A nanobody against ribosomal protein uL22

The surface this nanobody covers is almost entirely helical, with small hydrophobic side chains set among amides and charged groups. It belongs to the large ribosomal subunit protein uL22 from Candidatus Magasanikbacteria. Every structure and binding effect described here is a computational prediction, not a measurement.

Target sequence: MKTAARLKTVRMSVRKVRLVADMVRGMNALEAVTRLQFLRRDAAEPIAKLIQSAVANAEHNHKAEPEKLWISSISADNAGFLKRFRPRAMGRAAEIHKHMAHINLELTDEPKTAKK

Starting nanobody sequence: QVQLQESGGGLVQAGGSLRLSCTTSGLLFSVYNHSWFRQAPGEEREFVGAIGGIDGSTDYADSVKGRFTISRDNAKNTFYLQMNSLKTEDTAVYYCAAGLRESARSVEEYRYWGQGTQVTVSS

Here is the predicted structure of the unmutated complex.
Amino acid sequence: MKTAARLKTVRMSVRKVRLVADMVRGMNALEAVTRLQFLRRDAAEPIAKLIQSAVANAEHNHKAEPEKLWISSISADNAGFLKRFRPRAMGRAAEIHKHMAHINLELTDEPKTAKK
Amino acid sequence: QVQLQESGGGLVQAGGSLRLSCTTSGLLFSVYNHSWFRQAPGEEREFVGAIGGIDGSTDYADSVKGRFTISRDNAKNTFYLQMNSLKTEDTAVYYCAAGLRESARSVEEYRYWGQGTQVTVSS
Repeated sequence: MKTAARLKTVRMSVRKVRLVADMVRGMNALEAVTRLQFLRRDAAEPIAKLIQSAVANAEHNHKAEPEKLWISSISADNAGFLKRFRPRAMGRAAEIHKHMAHINLELTDEPKTAKK
Repeated sequence: QVQLQESGGGLVQAGGSLRLSCTTSGLLFSVYNHSWFRQAPGEEREFVGAIGGIDGSTDYADSVKGRFTISRDNAKNTFYLQMNSLKTEDTAVYYCAAGLRESARSVEEYRYWGQGTQVTVSS
């Protein structure tokens, strides 16, 4: 069984998300959540919550055994940016971009096999 | 095998305090969300409060806000319900529960349940 989850429009850059995503790819899902609870990175909490939610959905919708689920895929997409401006000299403002990301997750309970 | 066991129930006077404990085994305790429910005779099981596993956030039913506090001790795989300023309407069987859904207030969101402990508040 495979199940997918997506977290749209996280207010952080794709690069920050990818650093944490790379750490948990291929891990047992619940073990990944445990590890993320001790990680001092901004992306750790959103990713941990996404994994937990996906495990809960798999359990509810597919009667999956939570302990057997692992992260077969996790990725981040560019979600654009929010335009903001910061006051400068009188009558002026500078435009700044606050980048955002989408996080894609796939869980499966299929046995891991050695990749060829 | 997952087991949840409540303790600390009993008889207490109105205005008094009581602390319930729920000890768990067979779960990755820090990952699961934990909650307390209660059931008075002839009533449906009612949400009391919950604590999130990941962020430790708490949620309380309006009827107990300011009087009840949920806490946890991950080292002991135990979470607690501190009940202060108890009222006779708090009399019920209290159940602990565990599930993976965040911010869940309904019984259907929790997979694992304790057997219950009686709390009786006398006037």

Numbering runs sequentially along each chain and follows no antibody scheme. Substitutions are always in the binder, whose binding loops are CDR1, CDR2 and CDR3. Each trial is compared with the incumbent, the best design so far, beginning with the starting sequence.

Problem 1. What does D55W+Y112H, in CDR2 and CDR3, do?

Solution. Predicted affinity decreases. Binder D55 forms a salt bridge with target K49, despite sitting near the like-charged E45. Tryptophan lies against target E45, A48 and K49 but cannot pair charges. Binder Y112 only grazes target E59, and histidine makes no lasting contact. The backbone hydrogen bonds from binder S30 and G53 to target Q37 also go. These lost polar contacts may be the cost, though neither substitution can be singled out.

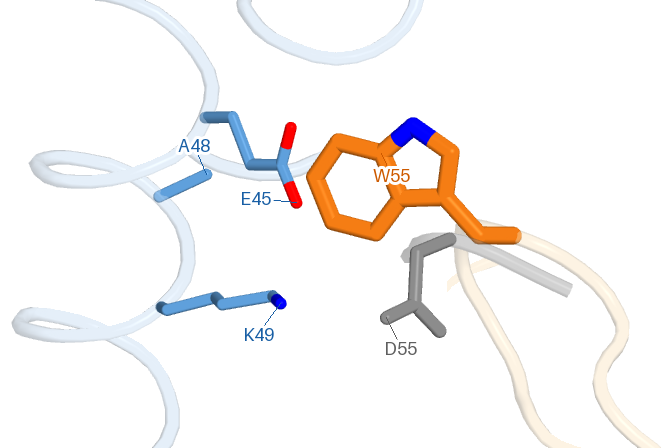
D55W beside target E45, A48 and K49, with the old side chain gray, the new one orange and target residues blue. These views use one predicted model apiece and draw its polar contacts as dashes; the text goes by what most predictions agree on, which may be fewer bonds.

Problem 2. How does I54N+L100S, in CDR2 and CDR3, fare?

Solution. The predicted effect is strongly negative, and the binder can no longer be placed reliably. In the incumbent, binder I54 rests against target V33, A48, K49 and Q52, and binder L100 against target V55, A56 and P66. Putting polar groups at both hydrophobic patches probably removes much of what holds the complex together.

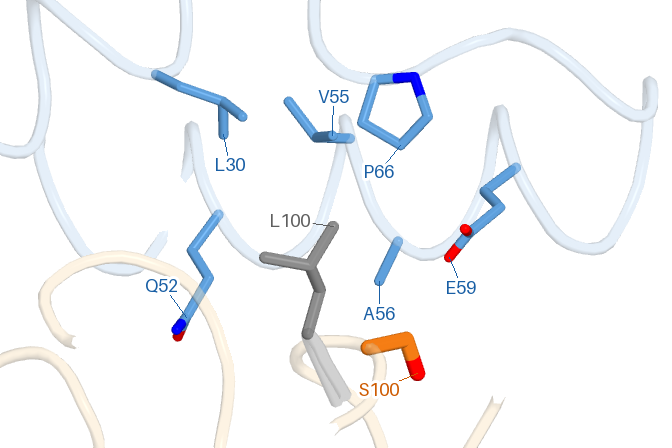
L100S, laid onto the earlier design's pose, with target Q52, V55, A56 and P66.

Problem 3. What follows from Y32R in CDR1?

Solution. Predicted affinity decreases sharply, with no trustworthy binding orientation. Binder Y32 merely brushes target P66 and E67, so its contacts do not explain the result. The aromatic ring may support the loop's shape in a way that a flexible, charged arginine cannot.

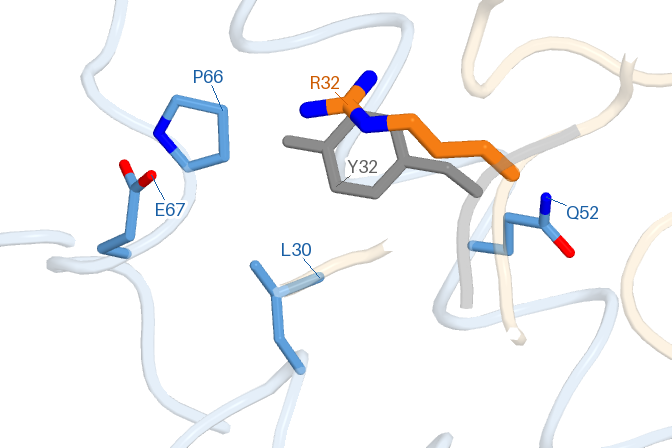
Y32R near target L30, Q52, P66 and E67.

Problem 4. What is the effect of L28I+E102Q, in CDR1 and CDR3?

Solution. The pair is predicted to be harmless, and the incumbent stays. Isoleucine at binder position 28 touches target L30 just as leucine does. At binder position 102, glutamine gives up the salt bridge to target K49 and hydrogen-bonds to target Q52, apparently an even exchange.

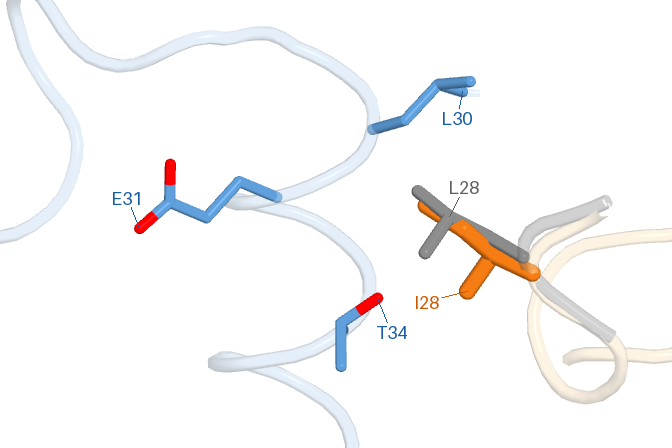
L28I beside target L30, E31 and T34.

Problem 5. How does the design respond to G53T in CDR2?

Solution. The modelled interface improves, and this variant becomes the incumbent. The glycine's backbone hydrogen bond to target Q37 gives way to a light touch from threonine. Binder V31 gains target L30 and binder R101 gains target A56, while binder L28 leaves target L30 and other contacts weaken. The local contacts do not explain the gain; threonine may restrain a loop that glycine leaves flexible.

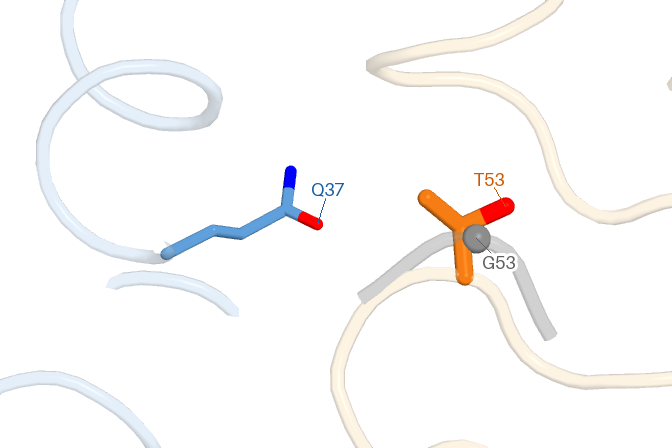
G53T next to target Q37.

Problem 6. What happens with L28F+R111K, in CDR1 and CDR3?

Solution. Predicted affinity increases, and both substitutions are carried forward. Binder L28 has no persistent contact by now, whereas phenylalanine reaches target L30, E31 and E67. Lysine keeps arginine's salt bridge to target E59. Binder V31 also meets target T34, and binder T53 hydrogen-bonds to target Q37. The ring's wider reach is a plausible cause, but the trial does not separate it from the lysine.

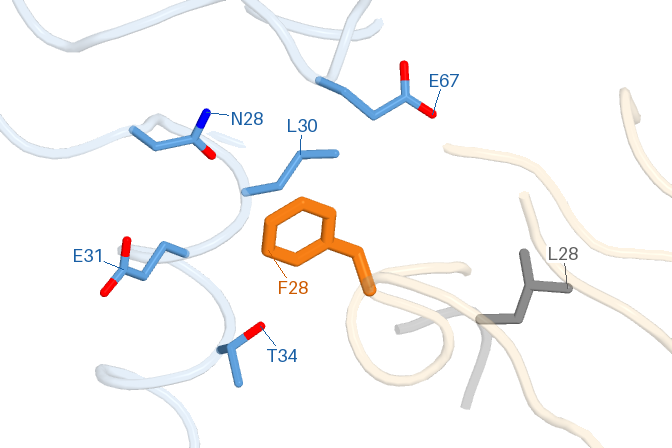
L28F with target N28, L30, E31, T34 and E67, the old binder laid onto the new pose.

Problem 7. What does D55E in CDR2 do?

Solution. The modelled interface deteriorates badly. Glutamate has the same charge as aspartate, yet it loses the salt bridge to target K49 and finds no other stable partner. Neighbouring binder I54 leaves target A48 and Q52, and binder T53 loses its bond to target Q37. A new hydrogen bond from binder Y112 to target E59 does not compensate. The shorter side chain seems to matter for seating CDR2.

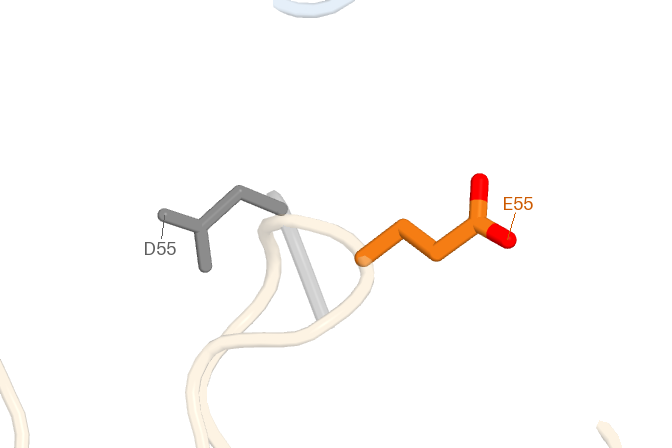
D55E, with the old binder laid onto the new pose.

Problem 8. How does V31P in CDR1 fare?

Solution. It is predicted to be harmful. Proline keeps valine's contacts with target L30 and V33 and the backbone hydrogen bond to target Q52, but drops target T34. That is a small difference, and the real cost may be the constraint proline's ring places on the backbone.

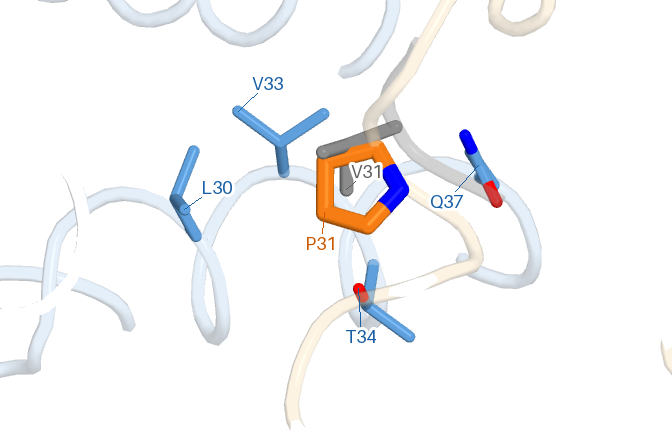
V31P among target L30, V33, T34 and Q37.

Problem 9. What follows from F28I+K111R, in CDR1 and CDR3?

Solution. Predicted affinity decreases greatly. Isoleucine holds none of phenylalanine's contacts with target L30, E31 and E67, and binder T53 loses its bond to target Q37. Arginine still pairs with target E59, which points toward position 28 without isolating it. Isoleucine is tolerated in trial 4, but there it replaces leucine, which has less contact to lose.

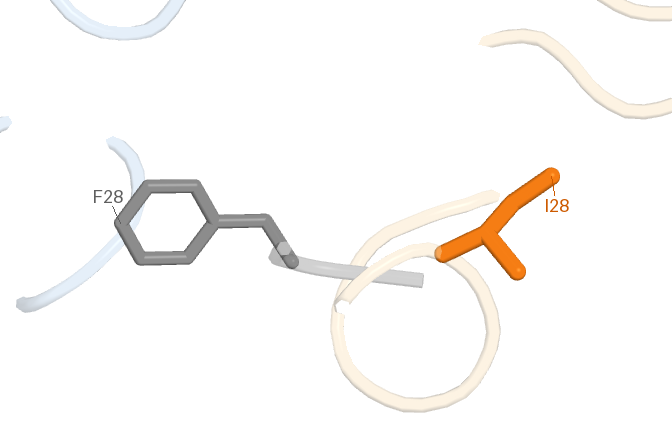
F28I, with the old binder laid onto the new pose.

Problem 10. What is the effect of L100I in CDR3?

Solution. The predicted effect is negative. Isoleucine keeps target V55 and A56 and adds Q52, but no longer reaches P66. Binder F28 also loses target E67. Branching closer to the backbone appears to suit this patch less well, even at the same size.

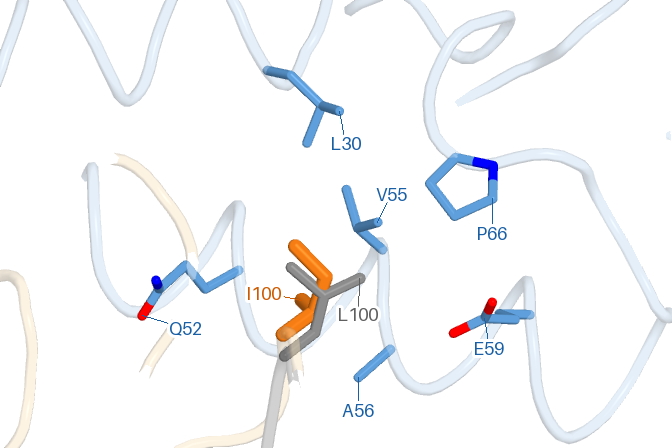
L100I with target Q52, V55, A56 and P66.

Problem 11. How does the design respond to V31A in CDR1?

Solution. The substitution is predicted to be helpful and joins the incumbent. Alanine retains target L30 and V33 and the backbone bond to target Q52. Like proline, it gives up target T34, but here its neighbours gain: binder S30 hydrogen-bonds to target T34, binder F28 reaches target N28, and binder Y32 settles against target L30. A small side chain probably lets the whole loop sit closer.

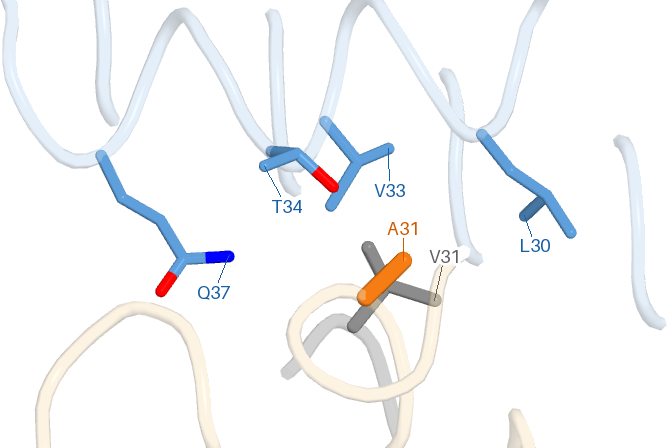
V31A among target L30, V33, T34 and Q37.

Problem 12. What happens with Y32V in CDR1?

Solution. The modelled interface deteriorates markedly. Tyrosine's contact with target L30 is gone, and valine only skims target Q52. Binder F28 loses target N28 and E31, and binder S30 touches target T34 without hydrogen-bonding to it. As with arginine, removing the ring seems to unsettle CDR1.

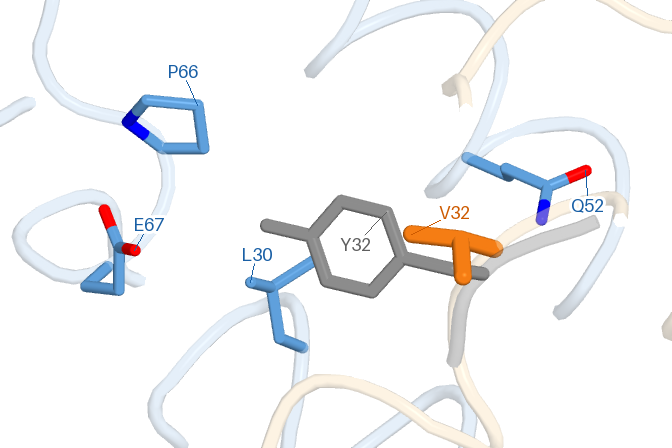
Y32V near target L30, Q52, P66 and E67.

Problem 13. What does F28L+Y32V, both in CDR1, do?

Solution. The pair is predicted to be very harmful. Leucine keeps target L30 and E67 but misses N28 and E31, and valine again loses target L30. Binder T53, L100 and R101 also shed contacts. Y32V alone already causes a large predicted loss, so this says little about leucine itself.

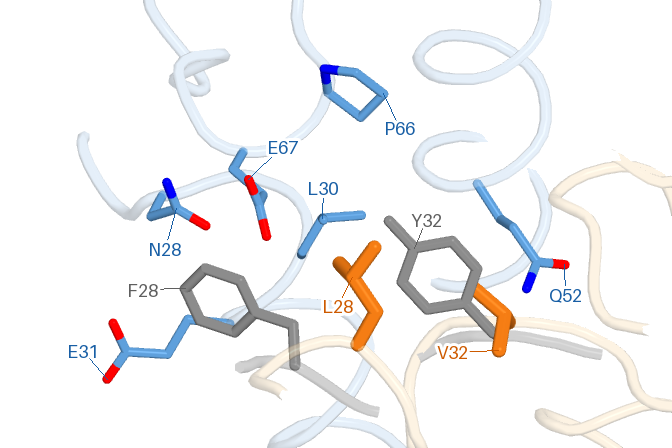
F28L+Y32V with target N28, L30, E31, Q52, P66 and E67.

Problem 14. How does L100F in CDR3 fare?

Solution. Predicted affinity decreases steeply. Phenylalanine keeps leucine's contacts with target Q52, V55, A56 and P66 and even adds L30. However, binder F28 loses target N28 and E67, and binder S30 loses its bond to target T34. The bulkier ring may gain its extra contact by crowding CDR1.

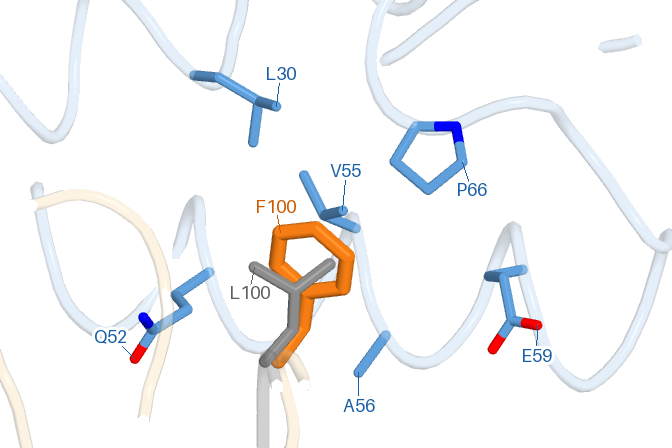
L100F with target L30, Q52, V55, A56 and P66.

Problem 15. What follows from E102Q alone, in CDR3?

Solution. Predicted affinity is essentially unchanged, and the incumbent keeps its glutamate. The salt bridge to target K49 shrinks to a glancing contact. In line with trial 4, this charge pair looks dispensable, perhaps because binder D55 also pairs with that lysine.

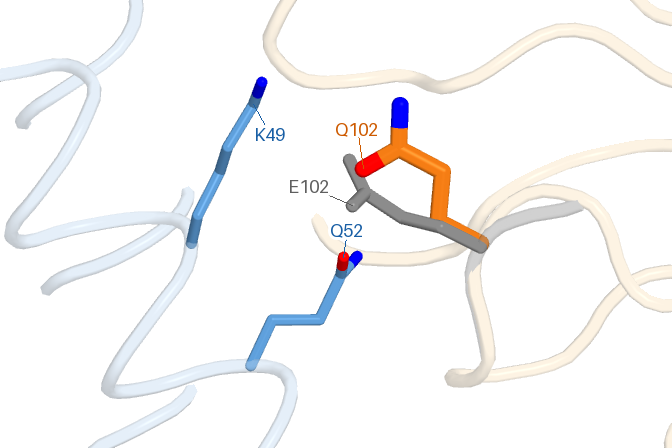
E102Q beside target K49 and Q52.

Problem 16. What is the effect of L100G in CDR3?

Solution. The predicted effect is large and negative. Of leucine's contacts with target Q52, V55, A56 and P66, only a faint one with A56 survives. Binder F28, T53 and I54 each lose contact too. Leaving this hydrophobic patch uncovered appears to loosen the other loops as well.

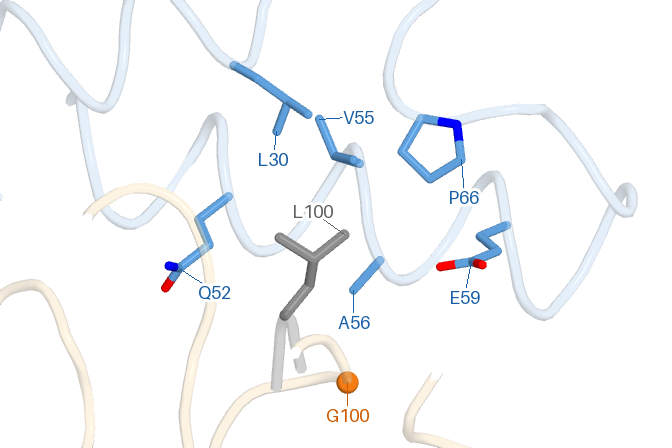
L100G with target Q52, V55, A56 and P66.

Problem 17. How does the design respond to A31W in CDR1?

Solution. The modelled interface deteriorates severely. Tryptophan keeps the backbone bond to target Q52, lies against target L30 and E67, and hydrogen-bonds to target T34 and the L30 backbone. But it loses alanine's contact with target V33, and binder F28 comes away from target N28, L30 and E31. The large ring seems to displace a more useful neighbour.

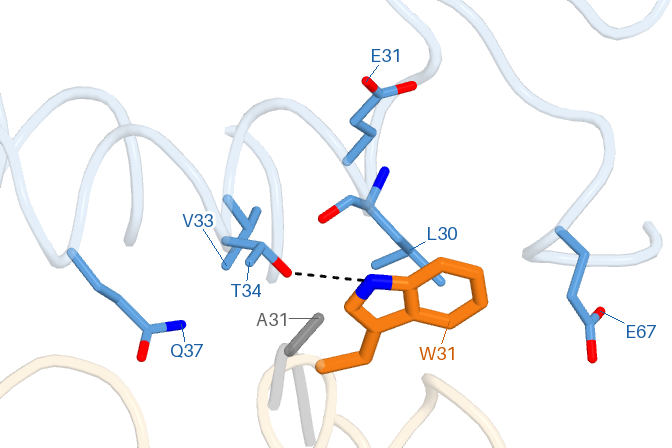
A31W among target L30, E31, V33, T34 and E67.

Problem 18. What happens with I54R in CDR2?

Solution. It is predicted to be strongly harmful. Isoleucine nestles among target V33, E45, A48, K49 and Q52, whereas arginine keeps only A48 and forms no salt bridge with E45. Hydrogen bonds from binder S30 to target Q37 and from binder N33 to target Q52 disappear. The site appears to need a compact hydrophobic group, which also fits trial 2.

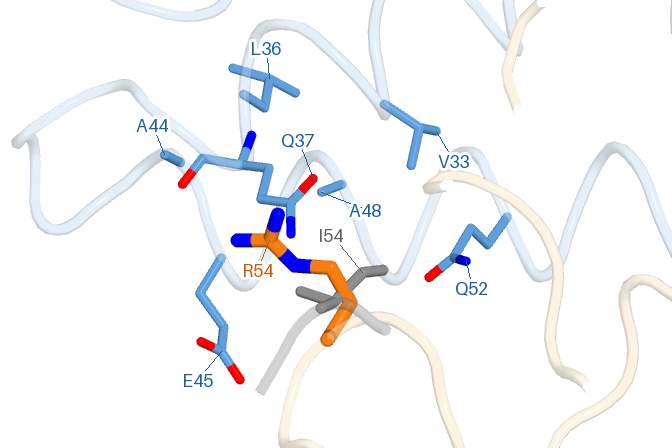
I54R with target V33, Q37, E45, A48 and Q52.

Problem 19. What does Y32W in CDR1 do?

Solution. The predicted effect is neutral, so tyrosine stays. Tryptophan preserves the contact with target L30 and adds P66, while binder F28 loses target E67. Set beside arginine and valine, this suggests that an aromatic ring is what the position needs.

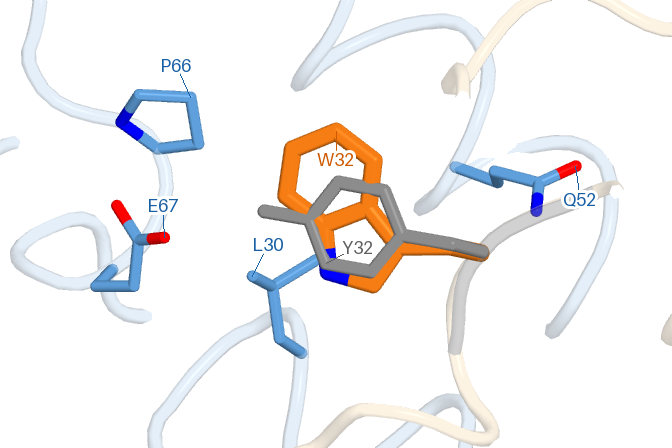
Y32W near target L30, Q52, P66 and E67.

The best design overall is the incumbent from trial 11, carrying L28F+V31A+G53T+R111K. Its predicted affinity is far higher than that of the start, and its interface is modelled with confidence.

Final sequence: QVQLQESGGGLVQAGGSLRLSCTTSGLFFSAYNHSWFRQAPGEEREFVGAIGTIDGSTDYADSVKGRFTISRDNAKNTFYLQMNSLKTEDTAVYYCAAGLRESARSVEEYKYWGQGTQVTVSS

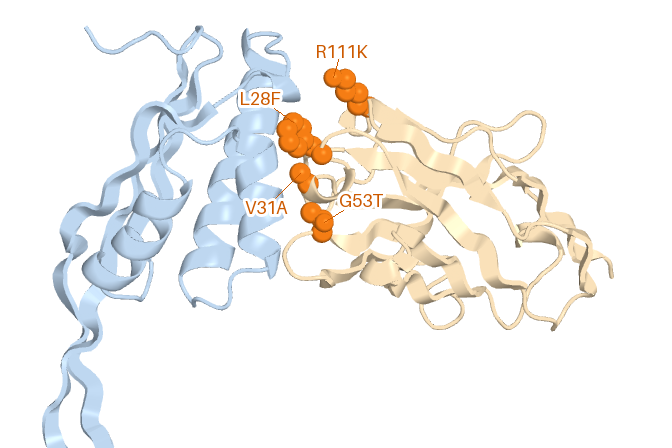
The whole final complex, with the target pale blue, the binder pale orange and the side chains that differ from the start as orange spheres.

Against this target, the predictions favor well-fitted hydrophobic side chains on CDR2 and CDR3. Binder I54 suits the site around target V33 and A48, where arginine fares poorly. Binder L100 covers target V55, A56 and P66 better than isoleucine, phenylalanine or glycine. In CDR1 they favor a small alanine at 31 and tyrosine or tryptophan at 32, both against target L30. Phenylalanine at 28 also looks favorable, though it is never changed alone.

Among the polar binder positions, the predictions favor threonine at 53 by target Q37 and aspartate at 55 by target K49. Lysine at 111 pairs with target E59, although arginine makes the same bridge, and the charge at 102 appears optional. The changes to avoid are lengthening the acid at 55, placing proline or tryptophan at 31, removing the ring at 32, and adding bulk that gains local contacts at its neighbours' expense.